Target sequence: MIQPANLKTTVLDFTLMQITAVAFEKASNTIYYAQSNGKIKAVKDVYGKRPNKMIFNVKKPTALDIESCFGYLFIADSGSRSIIRYDTRHNISFTVVDGLSLPNALTVDKLTEKLFWADTTTDSYVYKYNF

Starting minibinder sequence: YEGLSKEEQAEALHEKLSEAEDFLDGLKFELAEIEPKSEEQERLIEEAREVIREAFQNIKKAEAVSIMKNADGYLKIVRERVDEILEKIKESNN

Computed backbone of the complex, before any changes:
């Protein structure tokens, strides 16, 4: 059963840049991805011939996750040493925390509206309540 | 380029690739705005997409020195090929 005949990669977009993070929002059928040049892009409904859409820019994104109830994309940016919340509905950014060392992982608990992240040079995990 | 440290060379290549991607994405966006009015126009739009796809592939496999020297000229050629197809689409709108 492991690699069935219908399990294959589908090219959703072409890039010359390294992809550094990916997140999927099931409710909107949207894939968000981050590139090594700092760009955050969204690809939606690949059955049409829709191009990606550049939605935001940071410095060195290392992780993404999406909270779809509010439409918040959380970005770990090792270049600015911070976690950023990008409101995809209003196109507004907010710095959740700064002064980190090397943030490189994060995840959202939708049920409790808490954000968890890893910081490479410290063992810091911060619980954050979001609306 | 040739007088730069290895770190500076990597940064310059990275920026050149970022600029090339912006250029090619712009072409993809132009094609996405077209509503085809016939099977011939759909074929022409797909032909233009293939030109862009080929350009991504060619740049991705090219050596760094070639990208630094030649990418701008190559992208002009890609633009011209796409423009030729766009003109055929405009001409078929009768």
């Amino acid at each position: 059963m492991i690699q069935p005949a219908n399990l294959k990669t589908t090219v959703l977009d072409f890039t010359l840049m390294q992809i550094t993070a990916v997140a999927f929002e099931k409710a909107s059928n949207t894939i968000y991805y981050a590139q090594s040049n700092g760009k955050i892009k969204a690809v939606k409904d690949v059955y049409g011939k829709r191009p990606n859409k550049m939605i935001f820019n940071v410095k060195k994104p290392t992780a993404l996750d999406i909270e779809s109830c509010f439409g918040y994309l959380f970005i770990a940016d090792s270049g600015s040493r911070s976690i950023i919340r990008y409101d995809t509905r209003h196109n507004i950014s907010f710095t959740v925390v700064d002064g980190l060392s090397l943030p490189n992982a994060l995840t959202v608990d939708k049920l409790t509206e808490k954000l968890f992240w890893a910081d490479t040079t410290t063992d810091s995990y911060v619980y954050k309540y979001n609306f | 380029y040739e007088g730069l440290s290895k770190e500076e060379q990597a940064e310059a290549l990275h920026e050149k690739l970022s600029e090339a991607e912006d250029f090619l994405d712009g072409l993809k966006f132009e094609l996405a705005e077209i509503e085809p009015k016939s099977e011939e126009q759909e074929r022409l739009i797909e032909e233009a997409r293939e030109v862009i796809r080929e350009a991504f592939q060619n740049i991705k496999k090219a050596e760094a020195v070639s990208i630094m020297k030649n990418a701008d000229g190559y992208l002009k050629i890609v633009r011209e090929r796409v423009d030729e197809i766009l003109e055929k689409i405009k001409e078929s709108n009768n």

The target is the low-density lipoprotein receptor-related protein 2-like protein of Hydractinia symbiolongicarpus, or possibly one domain of it. Its site includes a largely hydrophobic loop from Asp13 to Met17, loop residues Ser36, Asn37, Lys49 and Pro51, and strand residues Gln35, Lys39 and Lys41. The 94-residue binder lays its first helix across the site, while its second helix meets the hydrophobic loop and Lys49. All structures and effects described here come from computation, not from experiment.

Each mutant is made from the running best, initially the starting design, and compared with it. Replacements are always in the binder.

The mutant D22N+R49H is a much poorer predicted binder. In the starting design, Asp22 of helix 1 forms a salt bridge with target Lys39, and Arg49 of helix 2 packs against target Lys49. The mutant cannot be placed reliably on the target. Neutral asparagine cannot keep the salt bridge and histidine has less reach than arginine, so either replacement could be responsible.

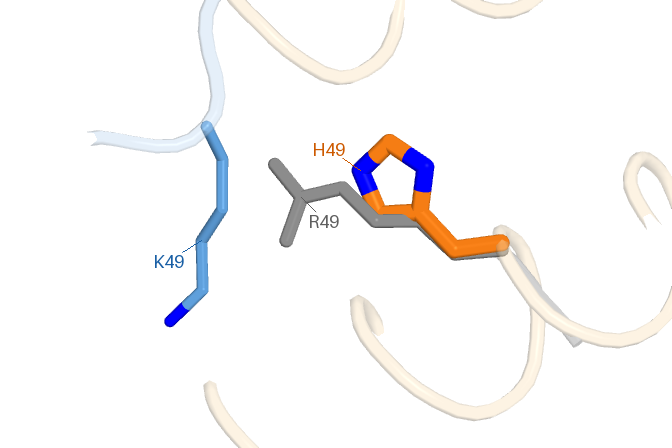
R49H overlaid on the earlier pose beside target Lys49, with the old side chain gray, the new one orange and the target blue. In every panel, a dashed line is a polar contact in that particular model; only those that persist from model to model count as bonds in the text.

F56M gives a far poorer predicted binder. Phe56, in helix 2, rests against target Phe14, Thr15 and Leu16, whereas the methionine mutant has no dependable binding arrangement. Methionine is also hydrophobic, which suggests that this patch needs the broad, rigid ring as well.

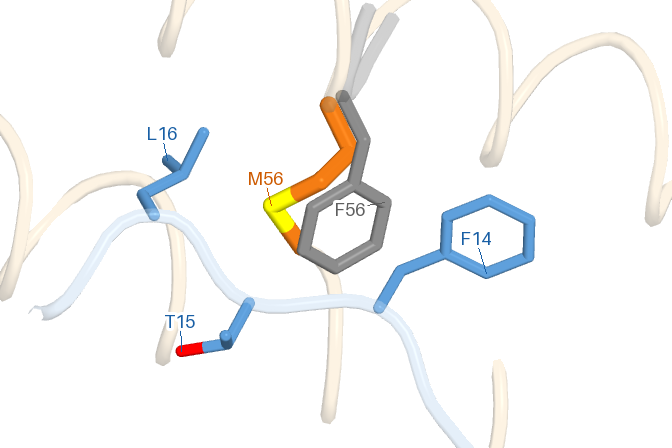
F56M overlaid on the earlier pose, with target Phe14, Thr15 and Leu16.

With F29Y+R53Q, the design becomes a much poorer predicted binder. Phe29 of helix 1 originally packs against target Pro51, and Arg53 of helix 2 against target Phe14. One replacement adds a hydroxyl and the other removes a charge, but the mutant's placement is too uncertain to show what either does.

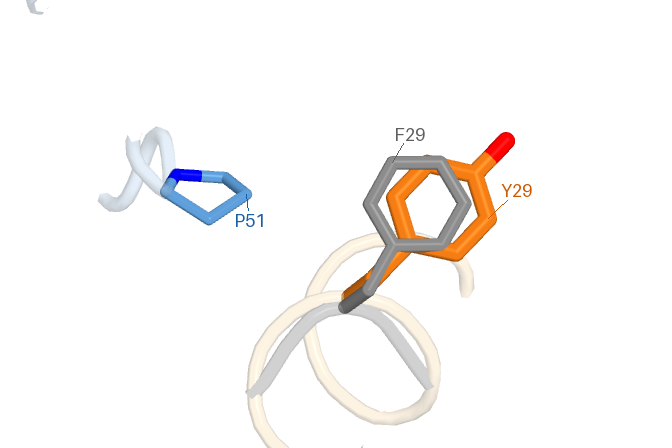
F29Y overlaid on the earlier pose, with target Pro51.

The E46Y mutant is neither a better nor a poorer predicted binder. Neither glutamate nor tyrosine at this helix 2 position touches the target consistently, which probably explains the indifference. The replacement is not kept.

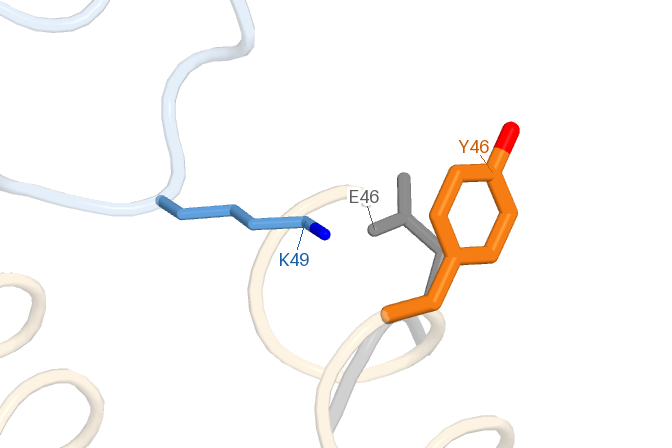
E46Y and target Lys49.

H14L makes a far poorer predicted binder. His14, in helix 1, packs against target Met17, Ser36 and Asn37 and hydrogen-bonds to Ser36. The leucine mutant finds no convincing fit. Leucine has neither a flat ring nor polar atoms, and probably suits this partly polar corner badly.

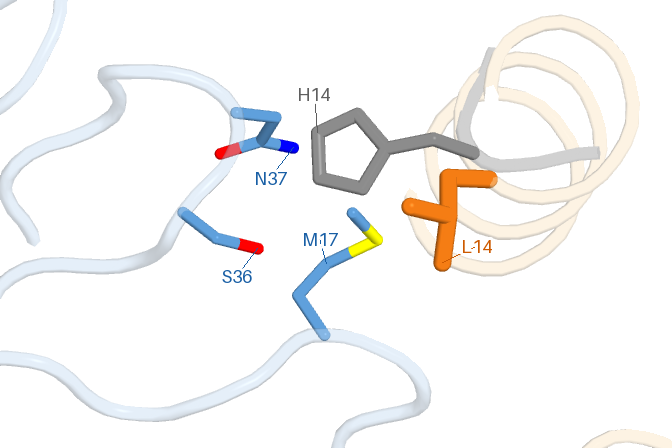
H14L overlaid on the earlier pose, with target Met17, Ser36 and Asn37.

K60I leaves predicted binding essentially unchanged. Lys60 of helix 2 only grazes target Thr15 and Leu16, while isoleucine packs against Leu16. This extra hydrophobic contact at the edge of the patch apparently adds little, and lysine stays.

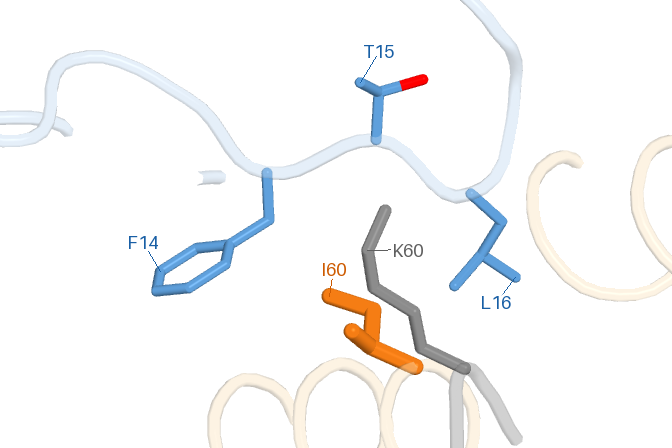
K60I with target Phe14, Thr15 and Leu16.

The mutant I59R is a much poorer predicted binder. Ile59 of helix 2 packs against target Leu16, and with arginine there the complex is no longer modelled with confidence. A likely reason is the cost of pressing a long, charged side chain against a hydrocarbon surface.

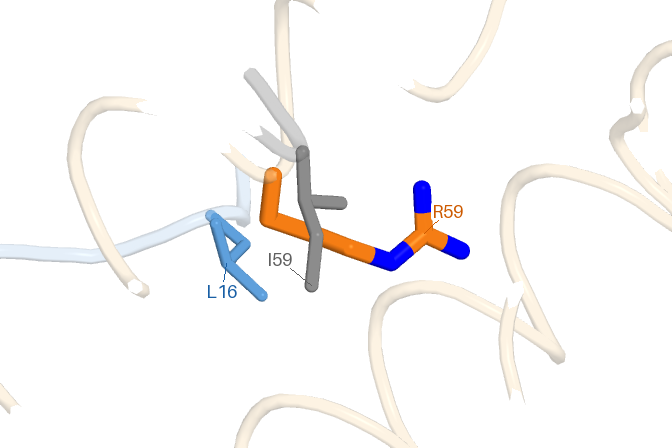
I59R and target Leu16.

F56R yields a far poorer predicted binder. The ring that covered target Phe14, Thr15 and Leu16 is gone, and no reliable arrangement emerges. Since neither methionine nor arginine substitutes for it, aromatic shape seems to matter here, beyond simply avoiding charge.

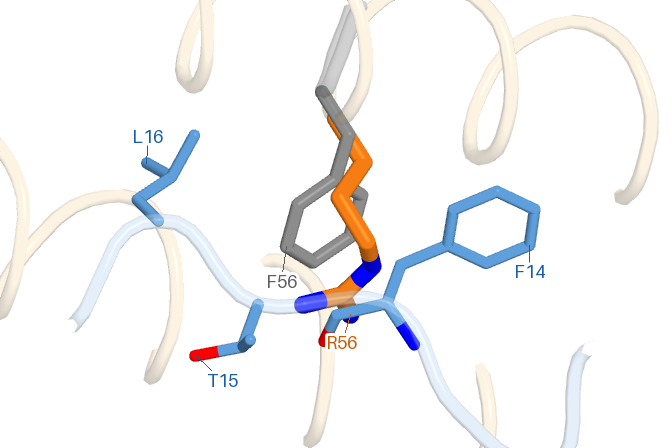
F56R overlaid on the earlier pose, with target Phe14, Thr15 and Leu16.

H14Y produces a poorer predicted binder, though the loss is smaller than with leucine. Tyrosine still packs against target Met17 and Asn37, but gives up histidine's packing on Ser36 and now hydrogen-bonds to the backbone of Ser36 and Asn37. A polar ring seems to preserve part of the fit, with the compact histidine better matched to the space.

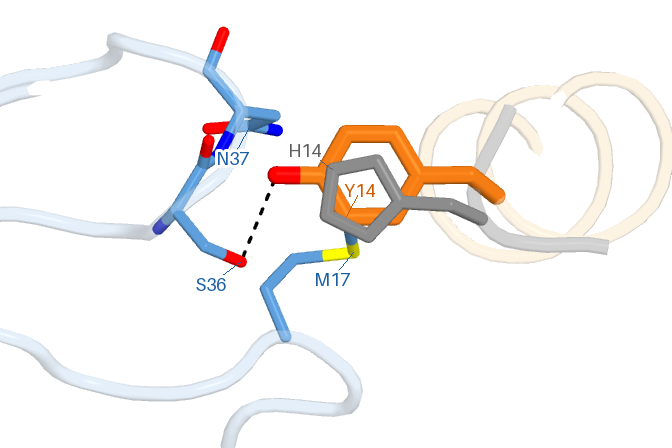
H14Y with target Met17, Ser36 and Asn37.

The K28L mutant is a much poorer predicted binder. Lys28 of helix 1 forms a salt bridge with target Asp13, which leucine cannot do, and the mutant has no well-defined position on the target. A positive charge appears important opposite this aspartate.

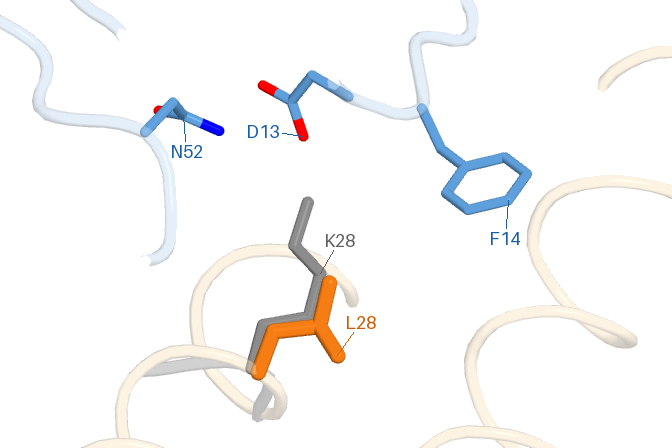
K28L overlaid on the earlier pose, with target Asp13, Phe14 and Asn52.

E21D gives a better predicted binder. Glu21 of helix 1 hydrogen-bonds to target Thr15, Gln35 and the backbone of Leu16, and forms a salt bridge with Lys41. Aspartate keeps all of these, while its packing shifts from Thr15 and Leu16 to Leu16 and Met17. Shorter by one methylene group, it may hold the same network more snugly and with less flexibility to lose. This mutant becomes the running best.

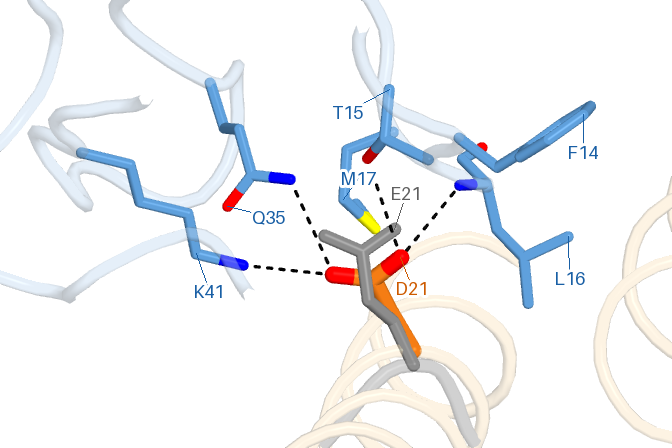
E21D with target Phe14, Thr15, Leu16, Met17, Gln35 and Lys41.

R53Q, now on the Asp21 background, is about as good a predicted binder as the running best. Glutamine packs against target Phe14 just as arginine does, so the positive charge seems dispensable. With nothing gained, Arg53 remains.

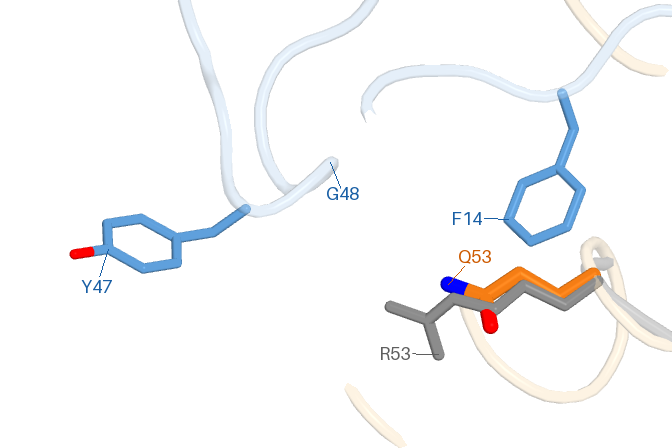
R53Q with target Phe14, Tyr47 and Gly48.

The mutant D25N+I59L is a poorer predicted binder. In the running best, Asp25 of helix 1 forms a salt bridge with target Lys41 and a hydrogen bond with Asn52, and asparagine keeps only the hydrogen bond. Leucine at position 59 packs against target Leu16, as isoleucine did. The lost salt bridge is the more obvious explanation, but the altered branching at 59 may also contribute.

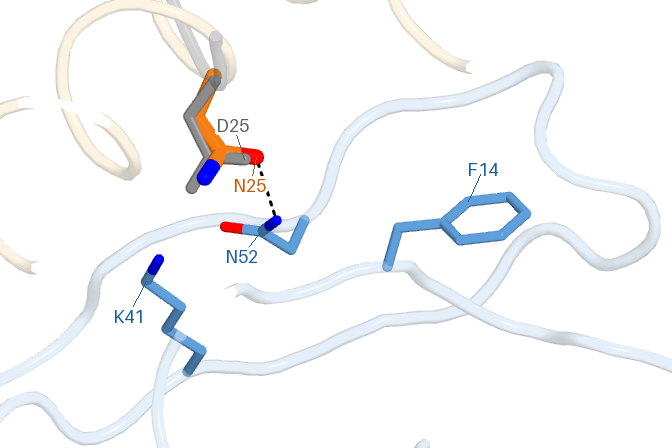
D25N with target Phe14, Lys41 and Asn52.

F29Y on its own makes a better predicted binder. Tyrosine retains phenylalanine's packing against target Pro51 and also packs against and hydrogen-bonds to Asn52. Its hydroxyl thus appears to gain a polar partner at no cost to the ring contact, and the replacement is carried forward. The contacts do not explain why F29Y+R53Q fared so badly earlier, although that mutant still had Glu21, and the background may matter.

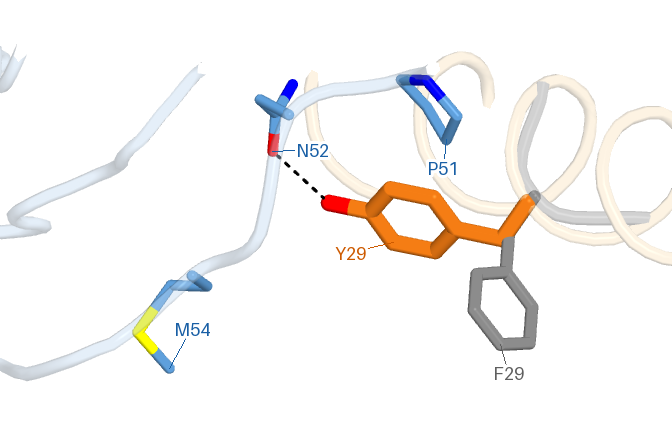
F29Y with target Pro51, Asn52 and Met54.

K28R+A62S is a better predicted binder than the running best. Arginine preserves the salt bridge to target Asp13 and the hydrogen bond to the Phe14 backbone that Lys28 makes at this stage, and adds packing against Pro51. An unfavorable approach between binder Asp25 and target Asp13, both negative, also disappears. Position 62, in a loop, makes no lasting target contact as alanine or serine. The longer, broader arginine is therefore the likelier source of the gain, though it is not tested alone. Both replacements are kept.

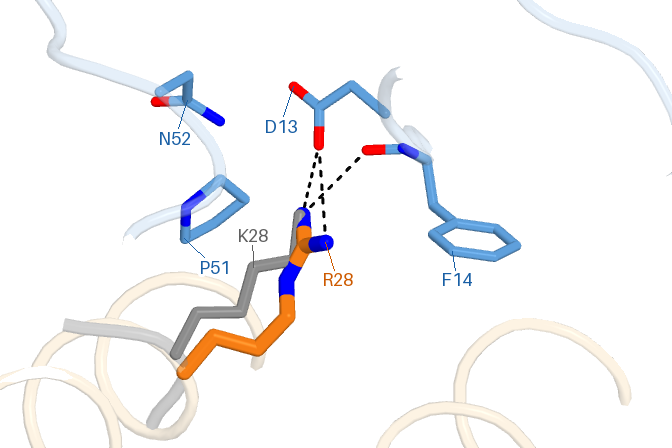
K28R with target Asp13, Phe14, Pro51 and Asn52.

With R53L, predicted binding is about the same. Leucine packs against target Phe14, as arginine and glutamine do, suggesting that this contact needs only a modest stretch of hydrocarbon. The running best stands.

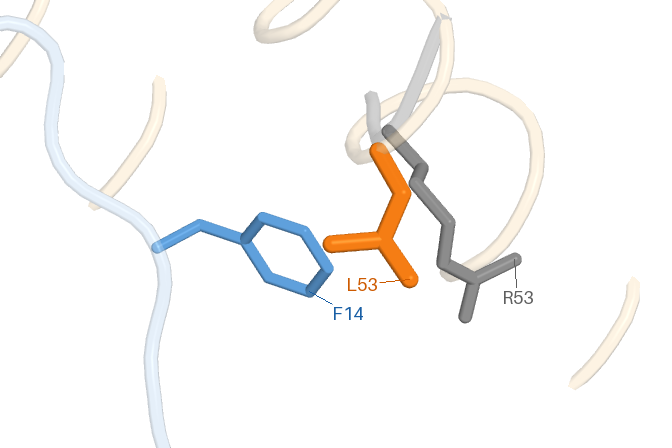
R53L and target Phe14.

The best design overall is E21D+K28R+F29Y+A62S, a far better predicted binder than the starting design, with a confidently modelled interface. In this complex, target Arg50 also packs against binder Tyr29 and Ala32 and forms a salt bridge with Glu33.

Final sequence: YEGLSKEEQAEALHEKLSEADDFLDGLRYELAEIEPKSEEQERLIEEAREVIREAFQNIKKSEAVSIMKNADGYLKIVRERVDEILEKIKESNN

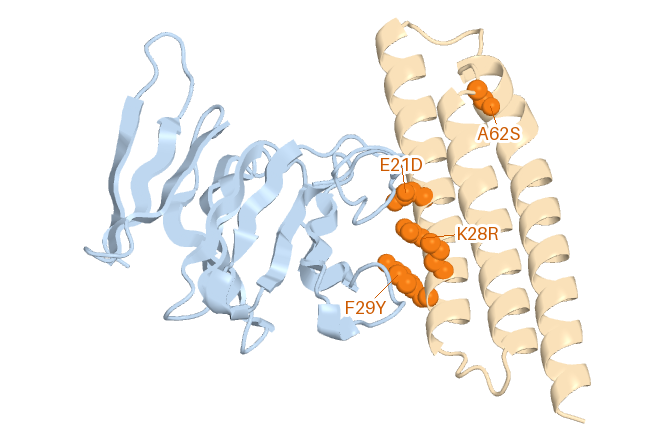
The whole final complex, with the target pale blue, the binder pale orange and the side chains that differ from the start as orange spheres.

The predictions favor a binder that covers the target's hydrophobic loop and matches the charges beside it. In helix 2, this means an aromatic ring at 56 over target Phe14, Thr15 and Leu16, and a branched hydrophobic residue at 59 against Leu16. In helix 1, they favor histidine at 14 beside target Ser36, a short acid at 21 among Thr15, Gln35 and Lys41, a positive residue at 28 opposite Asp13, probably best arginine, and tyrosine at 29 against Pro51 and Asn52. The acids at 22 and 25, facing target Lys39 and Lys41, seem worth keeping, although each is changed only alongside another residue.

Positions 46, 53 and 60 tolerate the single replacements tried but offer no predicted gain. The changes to avoid are removing the ring at 56, putting a positive charge at 59, enlarging the ring at 14, and placing leucine at 14 or 28, where the target presents a polar or charged partner.